Nanobody mutations against archaeal translation initiation factor 5A

The target was archaeal translation initiation factor 5A, a small protein that assists the ribosome. The site lay mostly on its beta strands, where charged side chains sat beside nonpolar ones. All structures and binding effects described here were computed, and none was measured.

Target sequence: MSKPSDLGSLKIGSYILLPHSDQPSGEPCRIVEYDTSKPGKHGAAKARIVAEGIFDGQKRPHVGPVSMQIHVPMINKKVGQIISMTGDTVQLMDSETFETIDVTLIDDEVQGKLENGQNVEYWVVMDKTKIMRIKT

Starting nanobody sequence: QVQLQESGGGLVQAGGSLRLSCAASGSVSSNSDTTWYRQAPGKQREWVATMFNGRRAYYASSVEGRFTLSRDNAKNTVYLQMNSLKPEDTAVYYCNLFQGDYDYWGQGTQVTVSS

Numbering ran sequentially along each chain, without an antibody scheme. At the start, the binder's CDR1 loop met target Lys46 and Arg48, CDR2 covered target Glu33, Val50 and Pro61, and CDR3 lay against target Val63 to Pro65. Each variant carried two binder mutations and was compared with the template, meaning the best design so far, initially the starting nanobody.

1. The variant with p.Asn53Gly in CDR2 and p.Phe98Val in CDR3 was predicted to bind far worse. Binder Asn53 had rested against target Arg48, and Phe98 against target Lys46, Val63, Gly64 and Pro65. Both replacements removed side-chain bulk, but no reliable complex emerged to show which mattered.

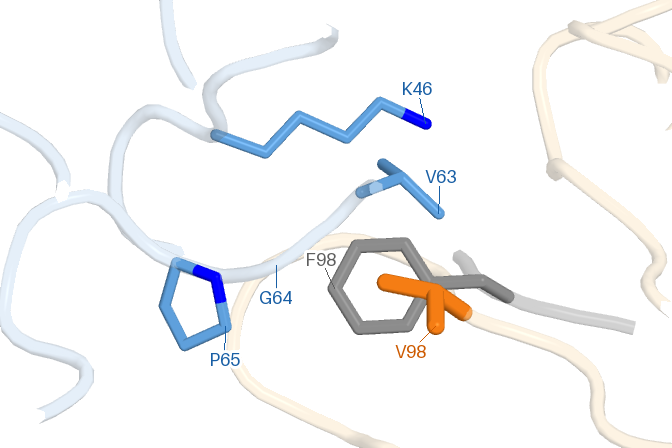
Binder p.Phe98Val beside target Lys46, Val63, Gly64 and Pro65, with the old side chain gray, the new one orange and target residues blue. Dashes in these pictures mark polar contacts in a single prediction; a bond that most other predictions lack is treated as absent in the text.

2. Combining p.Asn53Gln in CDR2 with p.Gly100Phe in CDR3 was predicted to be severely damaging. Glutamine lengthened the side chain next to target Arg48, while phenylalanine put a ring where the binder had made no lasting contact. The binding mode became uncertain, leaving the cause unresolved.

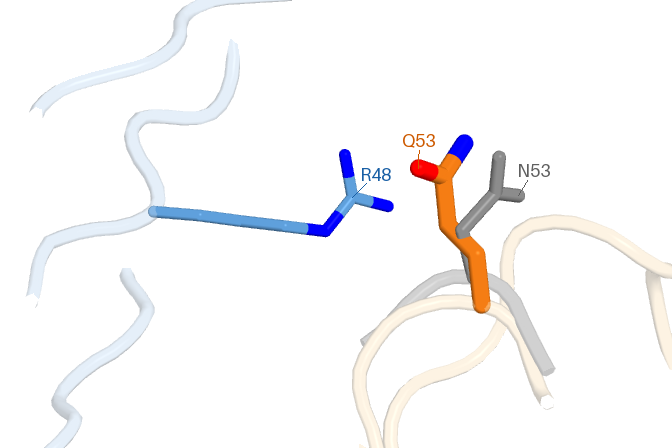
Binder p.Asn53Gln beside target Arg48.

3. With p.Phe52Asp in CDR2 and p.Phe98Trp in CDR3, the design was far inferior by the score. Binder Phe52 had lain across target Arg48, Ile49 and Pro61, a surface that a short, charged aspartate would probably cover poorly. Tryptophan might also have crowded position 98, but the variant could not be placed dependably.

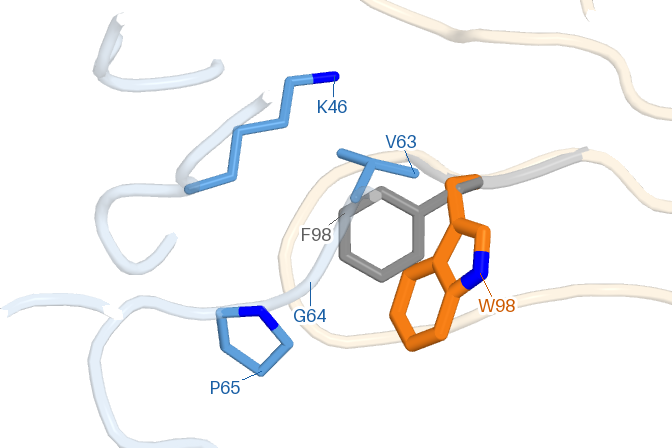
Binder p.Phe98Trp, overlaid on the template's pose, with target Lys46, Val63, Gly64 and Pro65.

4. The pair p.Asn31Arg in CDR1 and p.Phe98Leu in CDR3 was predicted to bind much worse. Binder Asn31 had hydrogen-bonded to target Arg48 and, through a backbone bond, to Lys46. Arginine may have been repelled by these positive residues, although the unreliable model could not separate that from losing the ring at 98.

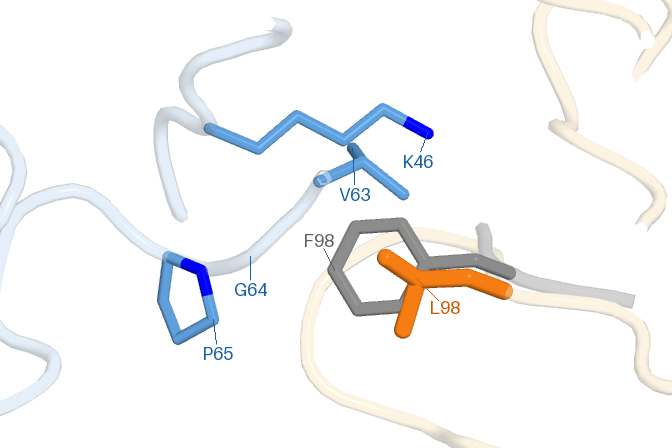
Binder p.Phe98Leu among target Lys46, Val63, Gly64 and Pro65.

5. Introducing p.Phe52Leu in CDR2 and p.Phe98Glu in CDR3 was predicted to be highly damaging. Two interface rings went at once, and glutamate brought a charge toward the nonpolar target Val63 and Pro65. Either change could have explained why no convincing complex formed.

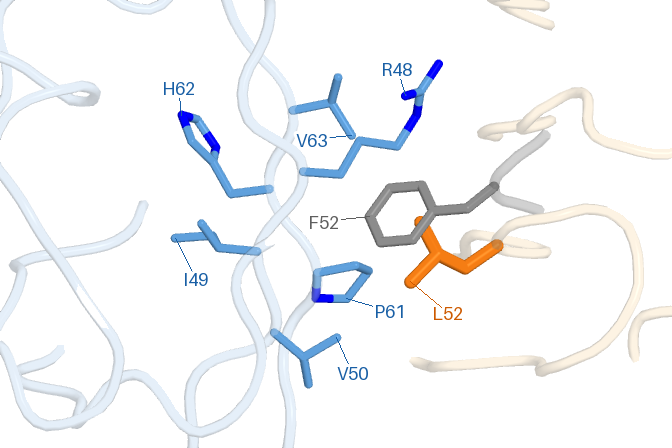
Binder p.Phe52Leu with target Arg48, Ile49, Val50, Pro61, His62 and Val63.

6. For p.Asp33Asn in CDR1 with p.Asp101Gly in CDR3, predicted binding was far worse. Binder Asp33 had formed salt bridges with target Lys46 and Arg48, whereas Asp101 only grazed Ala44 and Pro65. Neutralizing Asp33 seemed the likelier cause, though the mutations came together and the new geometry was uncertain.

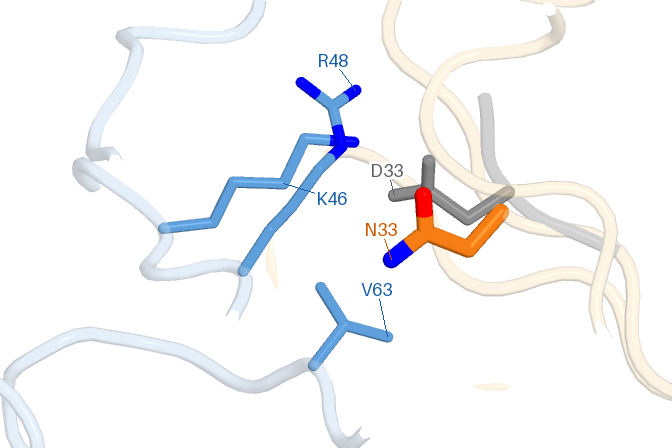
Binder p.Asp33Asn, overlaid on the template's pose, with target Lys46, Arg48 and Val63.

7. The variant carrying p.Phe52Val in CDR2 and p.Phe98Tyr in CDR3 was greatly inferior by the score. Valine offered less surface for target Arg48, Ile49 and Pro61, and tyrosine added a hydroxyl near target Val63. No trustworthy arrangement resulted, as with the other smaller residues at binder position 52.

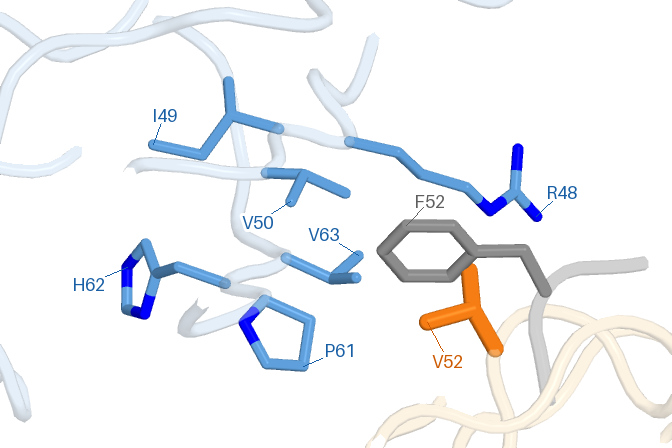
Binder p.Phe52Val with target Arg48, Ile49, Val50, Pro61, His62 and Val63.

8. Together, p.Phe98Val and p.Asp101Ala in CDR3 were predicted to bind worse. Binder Val98 still met target Lys46, Val63 and Gly64 but no longer reached Pro65, and Ala101 only brushed Ala45 and Pro65. Elsewhere, binder Phe52 lost target Ile49 and binder Tyr58 lost its hydrogen bond to Glu33, suggesting a looser fit. The starting design remained the template.

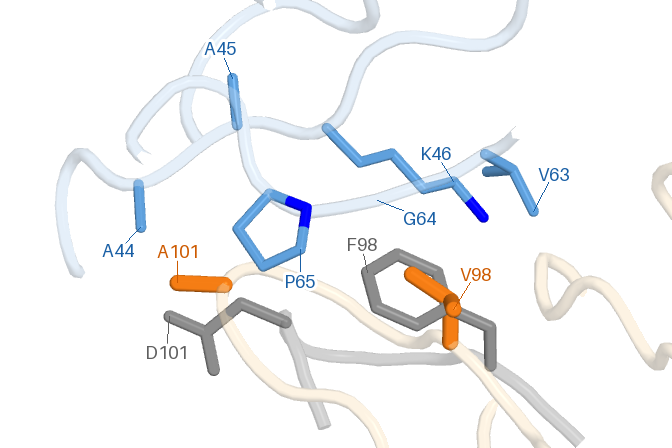
Binder p.Phe98Val and p.Asp101Ala with target Ala44, Ala45, Lys46, Val63, Gly64 and Pro65.

9. Together, p.Tyr58Phe in CDR2 and p.Asp101Ala in CDR3 were predicted to bind better. Without its hydroxyl, binder residue 58 gave up the hydrogen bond to target Glu33, but it kept Val50 and gained Pro61, nonpolar partners suited to a plain ring. Ala101 stayed peripheral, and binder Ser61 lost its hydrogen bond to target Gln58. Since variant 8 also contained Ala101, Phe58 plausibly helped, though it was not isolated. Both mutations entered the template.

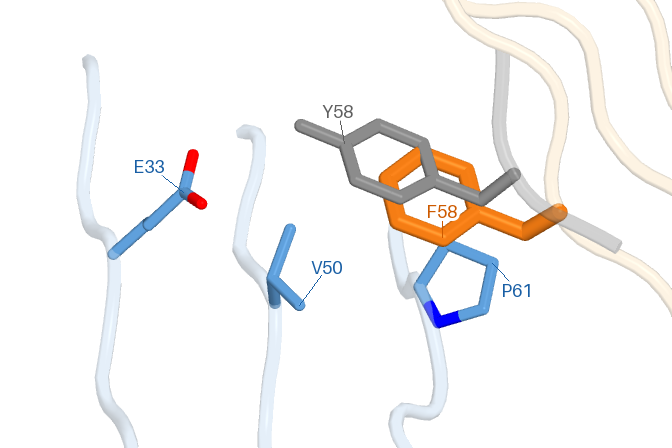
Binder p.Tyr58Phe with target Glu33, Val50 and Pro61.

10. The CDR2 mutations p.Arg56Lys and p.Phe58Leu were predicted to be strongly damaging. Binder Lys56 preserved the salt bridge with target Glu33, while Leu58 held Val50 but lost Pro61. A ring therefore seemed better able to span those two target residues, although the lysine could have contributed.

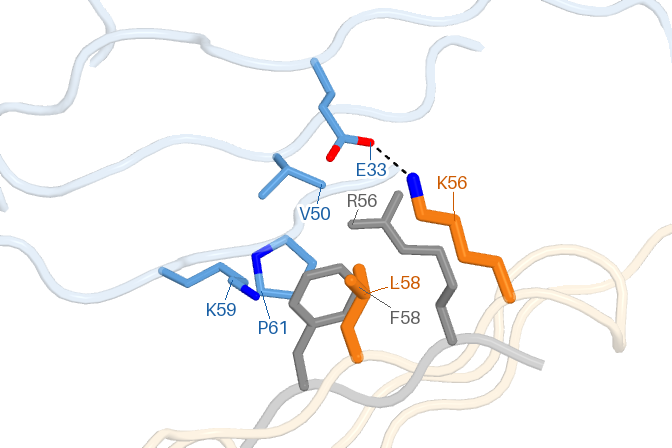
Binder p.Phe58Leu and p.Arg56Lys with target Glu33, Val50, Lys59 and Pro61.

11. With p.Phe52Trp in CDR2 and p.Phe98Val in CDR3, the design was superior by the score. In the template, binder Phe52 had touched target Arg48 and Pro61, and the larger indole now covered Ile49 and Val50 too. Val98 again lost target Pro65. Binder framework residues Lys43 and Gln44 gained a salt bridge to target Asp22 and a backbone hydrogen bond to Ser21, respectively. As Val98 had appeared in two poorer variants, tryptophan was the likelier source of the gain. Both mutations were carried forward.

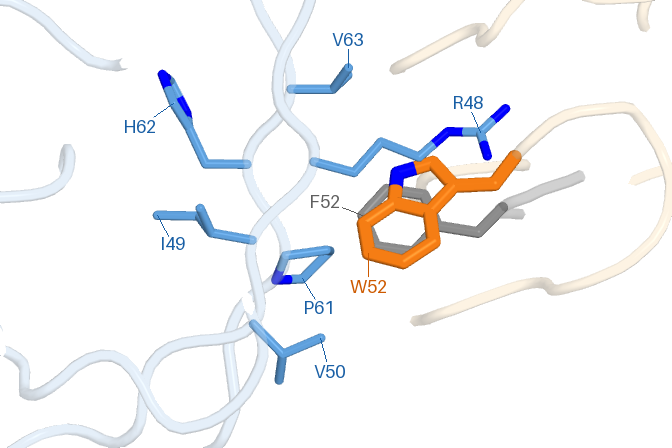
Binder p.Phe52Trp with target Arg48, Ile49, Val50, Pro61, His62 and Val63.

12. Pairing p.Arg56Lys in CDR2 with p.Asp103Tyr in CDR3 was predicted to be tolerated, with essentially no change. Binder Tyr103 extended the contact with target Pro65 to Met68, but Lys56 did not sustain the salt bridge to Glu33. Binder framework contacts shifted from target Ser21 and Asp22 to Pro19 and Arg60. Gains and losses may have canceled, and the template was unchanged.

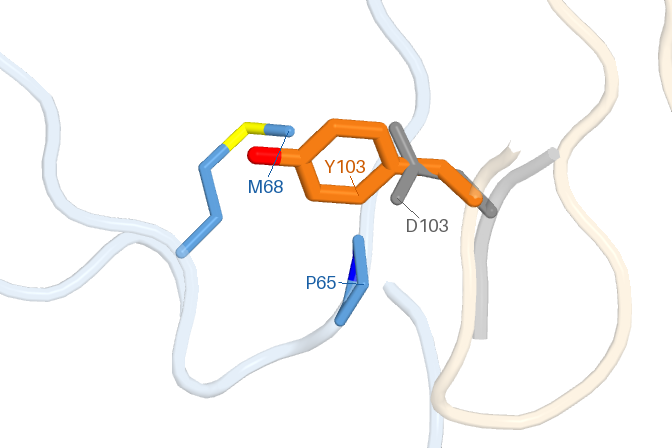
Binder p.Asp103Tyr with target Pro65 and Met68.

13. The CDR2 pair p.Thr50Val and p.Phe58Tyr was predicted to bind far worse. Binder Thr50 and Phe58 had both leaned on target Pro61, and the variant had no dependable placement. Tyr58 had been accommodated in the starting design, so either the valine or a clash with the newer Trp52 might have been responsible.

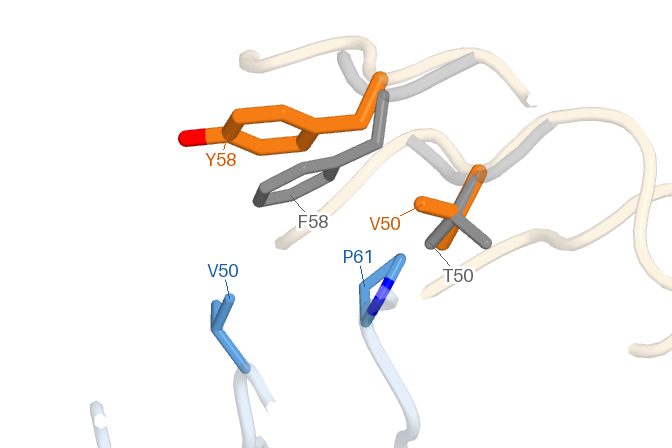
Binder p.Phe58Tyr and p.Thr50Val, overlaid on the template's pose, with target Val50 and Pro61.

14. In CDR3, p.Gln99Arg with p.Asp103Met was predicted to be advantageous. Binder Met103 lay against target Pro65 and Met68, whereas aspartate had reached only Pro65. As with Tyr103, an uncharged, largely nonpolar residue seemed to suit this patch. Residue 99 made no persistent contact before or after, so its share was unknown. The framework contacts with target Ser21 and Asp22 disappeared, suggesting they were dispensable. This variant became the template.

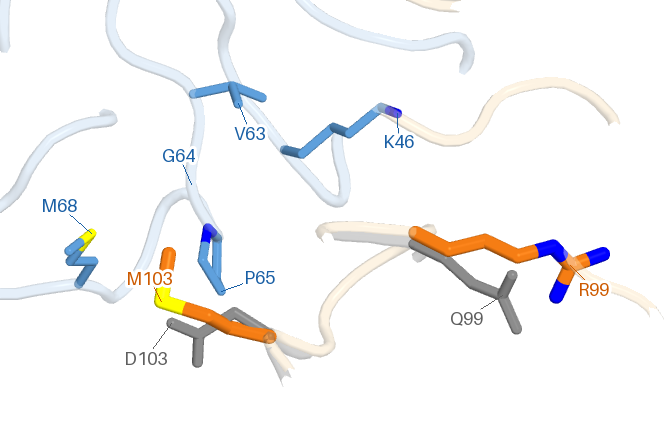
Binder p.Asp103Met and p.Gln99Arg with target Lys46, Val63, Gly64, Pro65 and Met68.

15. The CDR2 mutations p.Asn53Ala and p.Arg55Lys left the design about level by the score. Binder residue 53 only skimmed target Arg48 in either form, and residue 55 had no regular partner. Both appeared marginal in this template, which was retained.

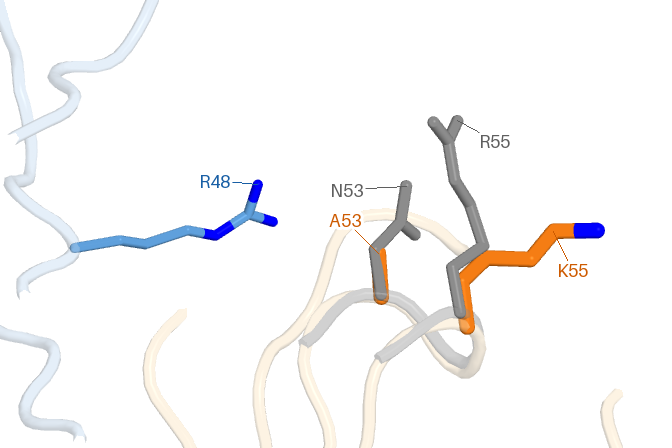
Binder p.Asn53Ala and p.Arg55Lys with target Arg48.

16. Adding p.Ser32Tyr in CDR1 and p.Gly100Ala in CDR3 was predicted to leave binding about the same. Despite the added bulk, binder residue 32 still only grazed target Lys46, and residue 100 only Ala45 and Lys46. Binder Asn31 lost its backbone hydrogen bond to Lys46 without an evident net cost. Neither mutation was kept.

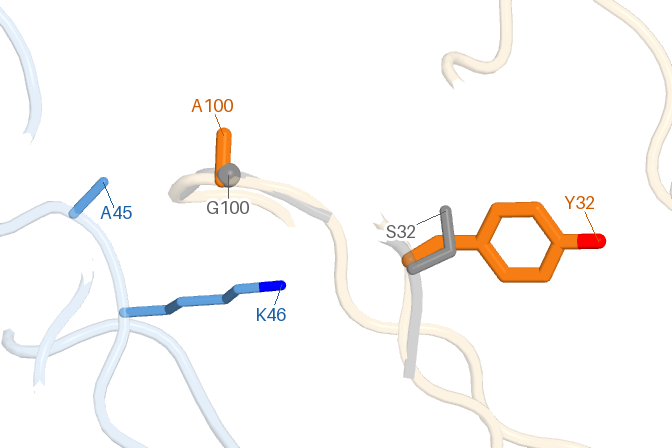
Binder p.Gly100Ala and p.Ser32Tyr with target Ala45 and Lys46.

17. Combining p.Asp33Lys in CDR1 and p.Arg56Leu in CDR2 was predicted to be severely damaging. Lysine reversed the charge facing target Lys46 and Arg48, and leucine removed the charge paired with target Glu33. Losing these salt bridges together probably explained why no credible complex was found.

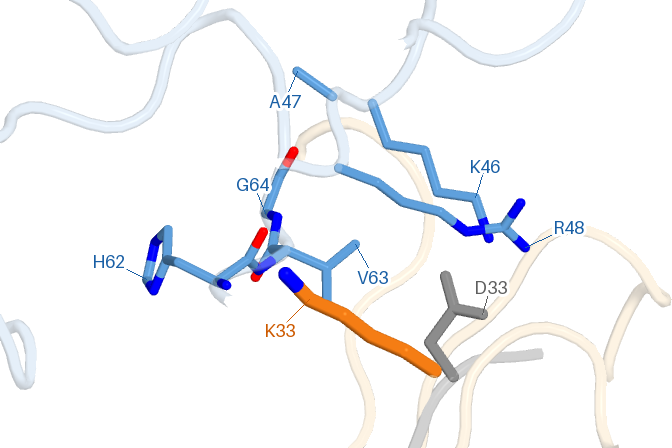
Binder p.Asp33Lys, overlaid on the template's pose, with target Lys46, Ala47, Arg48, His62, Val63 and Gly64.

The best design was variant 14, which carried p.Phe52Trp, p.Tyr58Phe, p.Phe98Val, p.Gln99Arg, p.Asp101Ala and p.Asp103Met. It was predicted to bind far better than the starting nanobody, with a confidently modelled interface.

Final nanobody sequence: QVQLQESGGGLVQAGGSLRLSCAASGSVSSNSDTTWYRQAPGKQREWVATMWNGRRAFYASSVEGRFTLSRDNAKNTVYLQMNSLKPEDTAVYYCNLVRGAYMYWGQGTQVTVSS

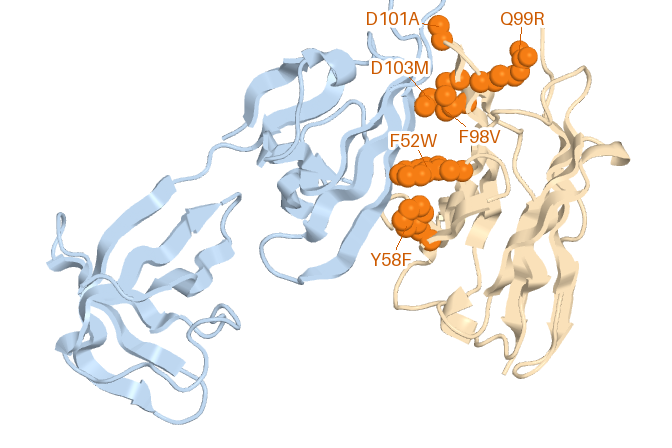
The whole final complex, with the target pale blue, the binder pale orange and side chains that differ from the start as orange spheres.

Overall, the predictions favored a nonpolar core flanked by matched charges. The core needed a large aromatic at binder position 52, preferably tryptophan, over target Arg48, Ile49, Val50 and Pro61, and phenylalanine at 58 across Val50 and Pro61. Binder Trp47 and Thr50 also rested on Pro61. In CDR3, valine at 98 sufficed against target Lys46, Val63 and Gly64 when Trp52 was present, and methionine at 103 suited Pro65 and Met68. Among polar residues, the favored pattern was binder Asp33 facing target Lys46 and Arg48, supported by Asn31, and binder Arg56 facing target Glu33.

With the caution that mutations always came in pairs, the predictions argued against shrinking binder residues 52 or 58, replacing Thr50 with valine, removing the charges at 33 or 56, and placing positive side chains opposite target Lys46 and Arg48.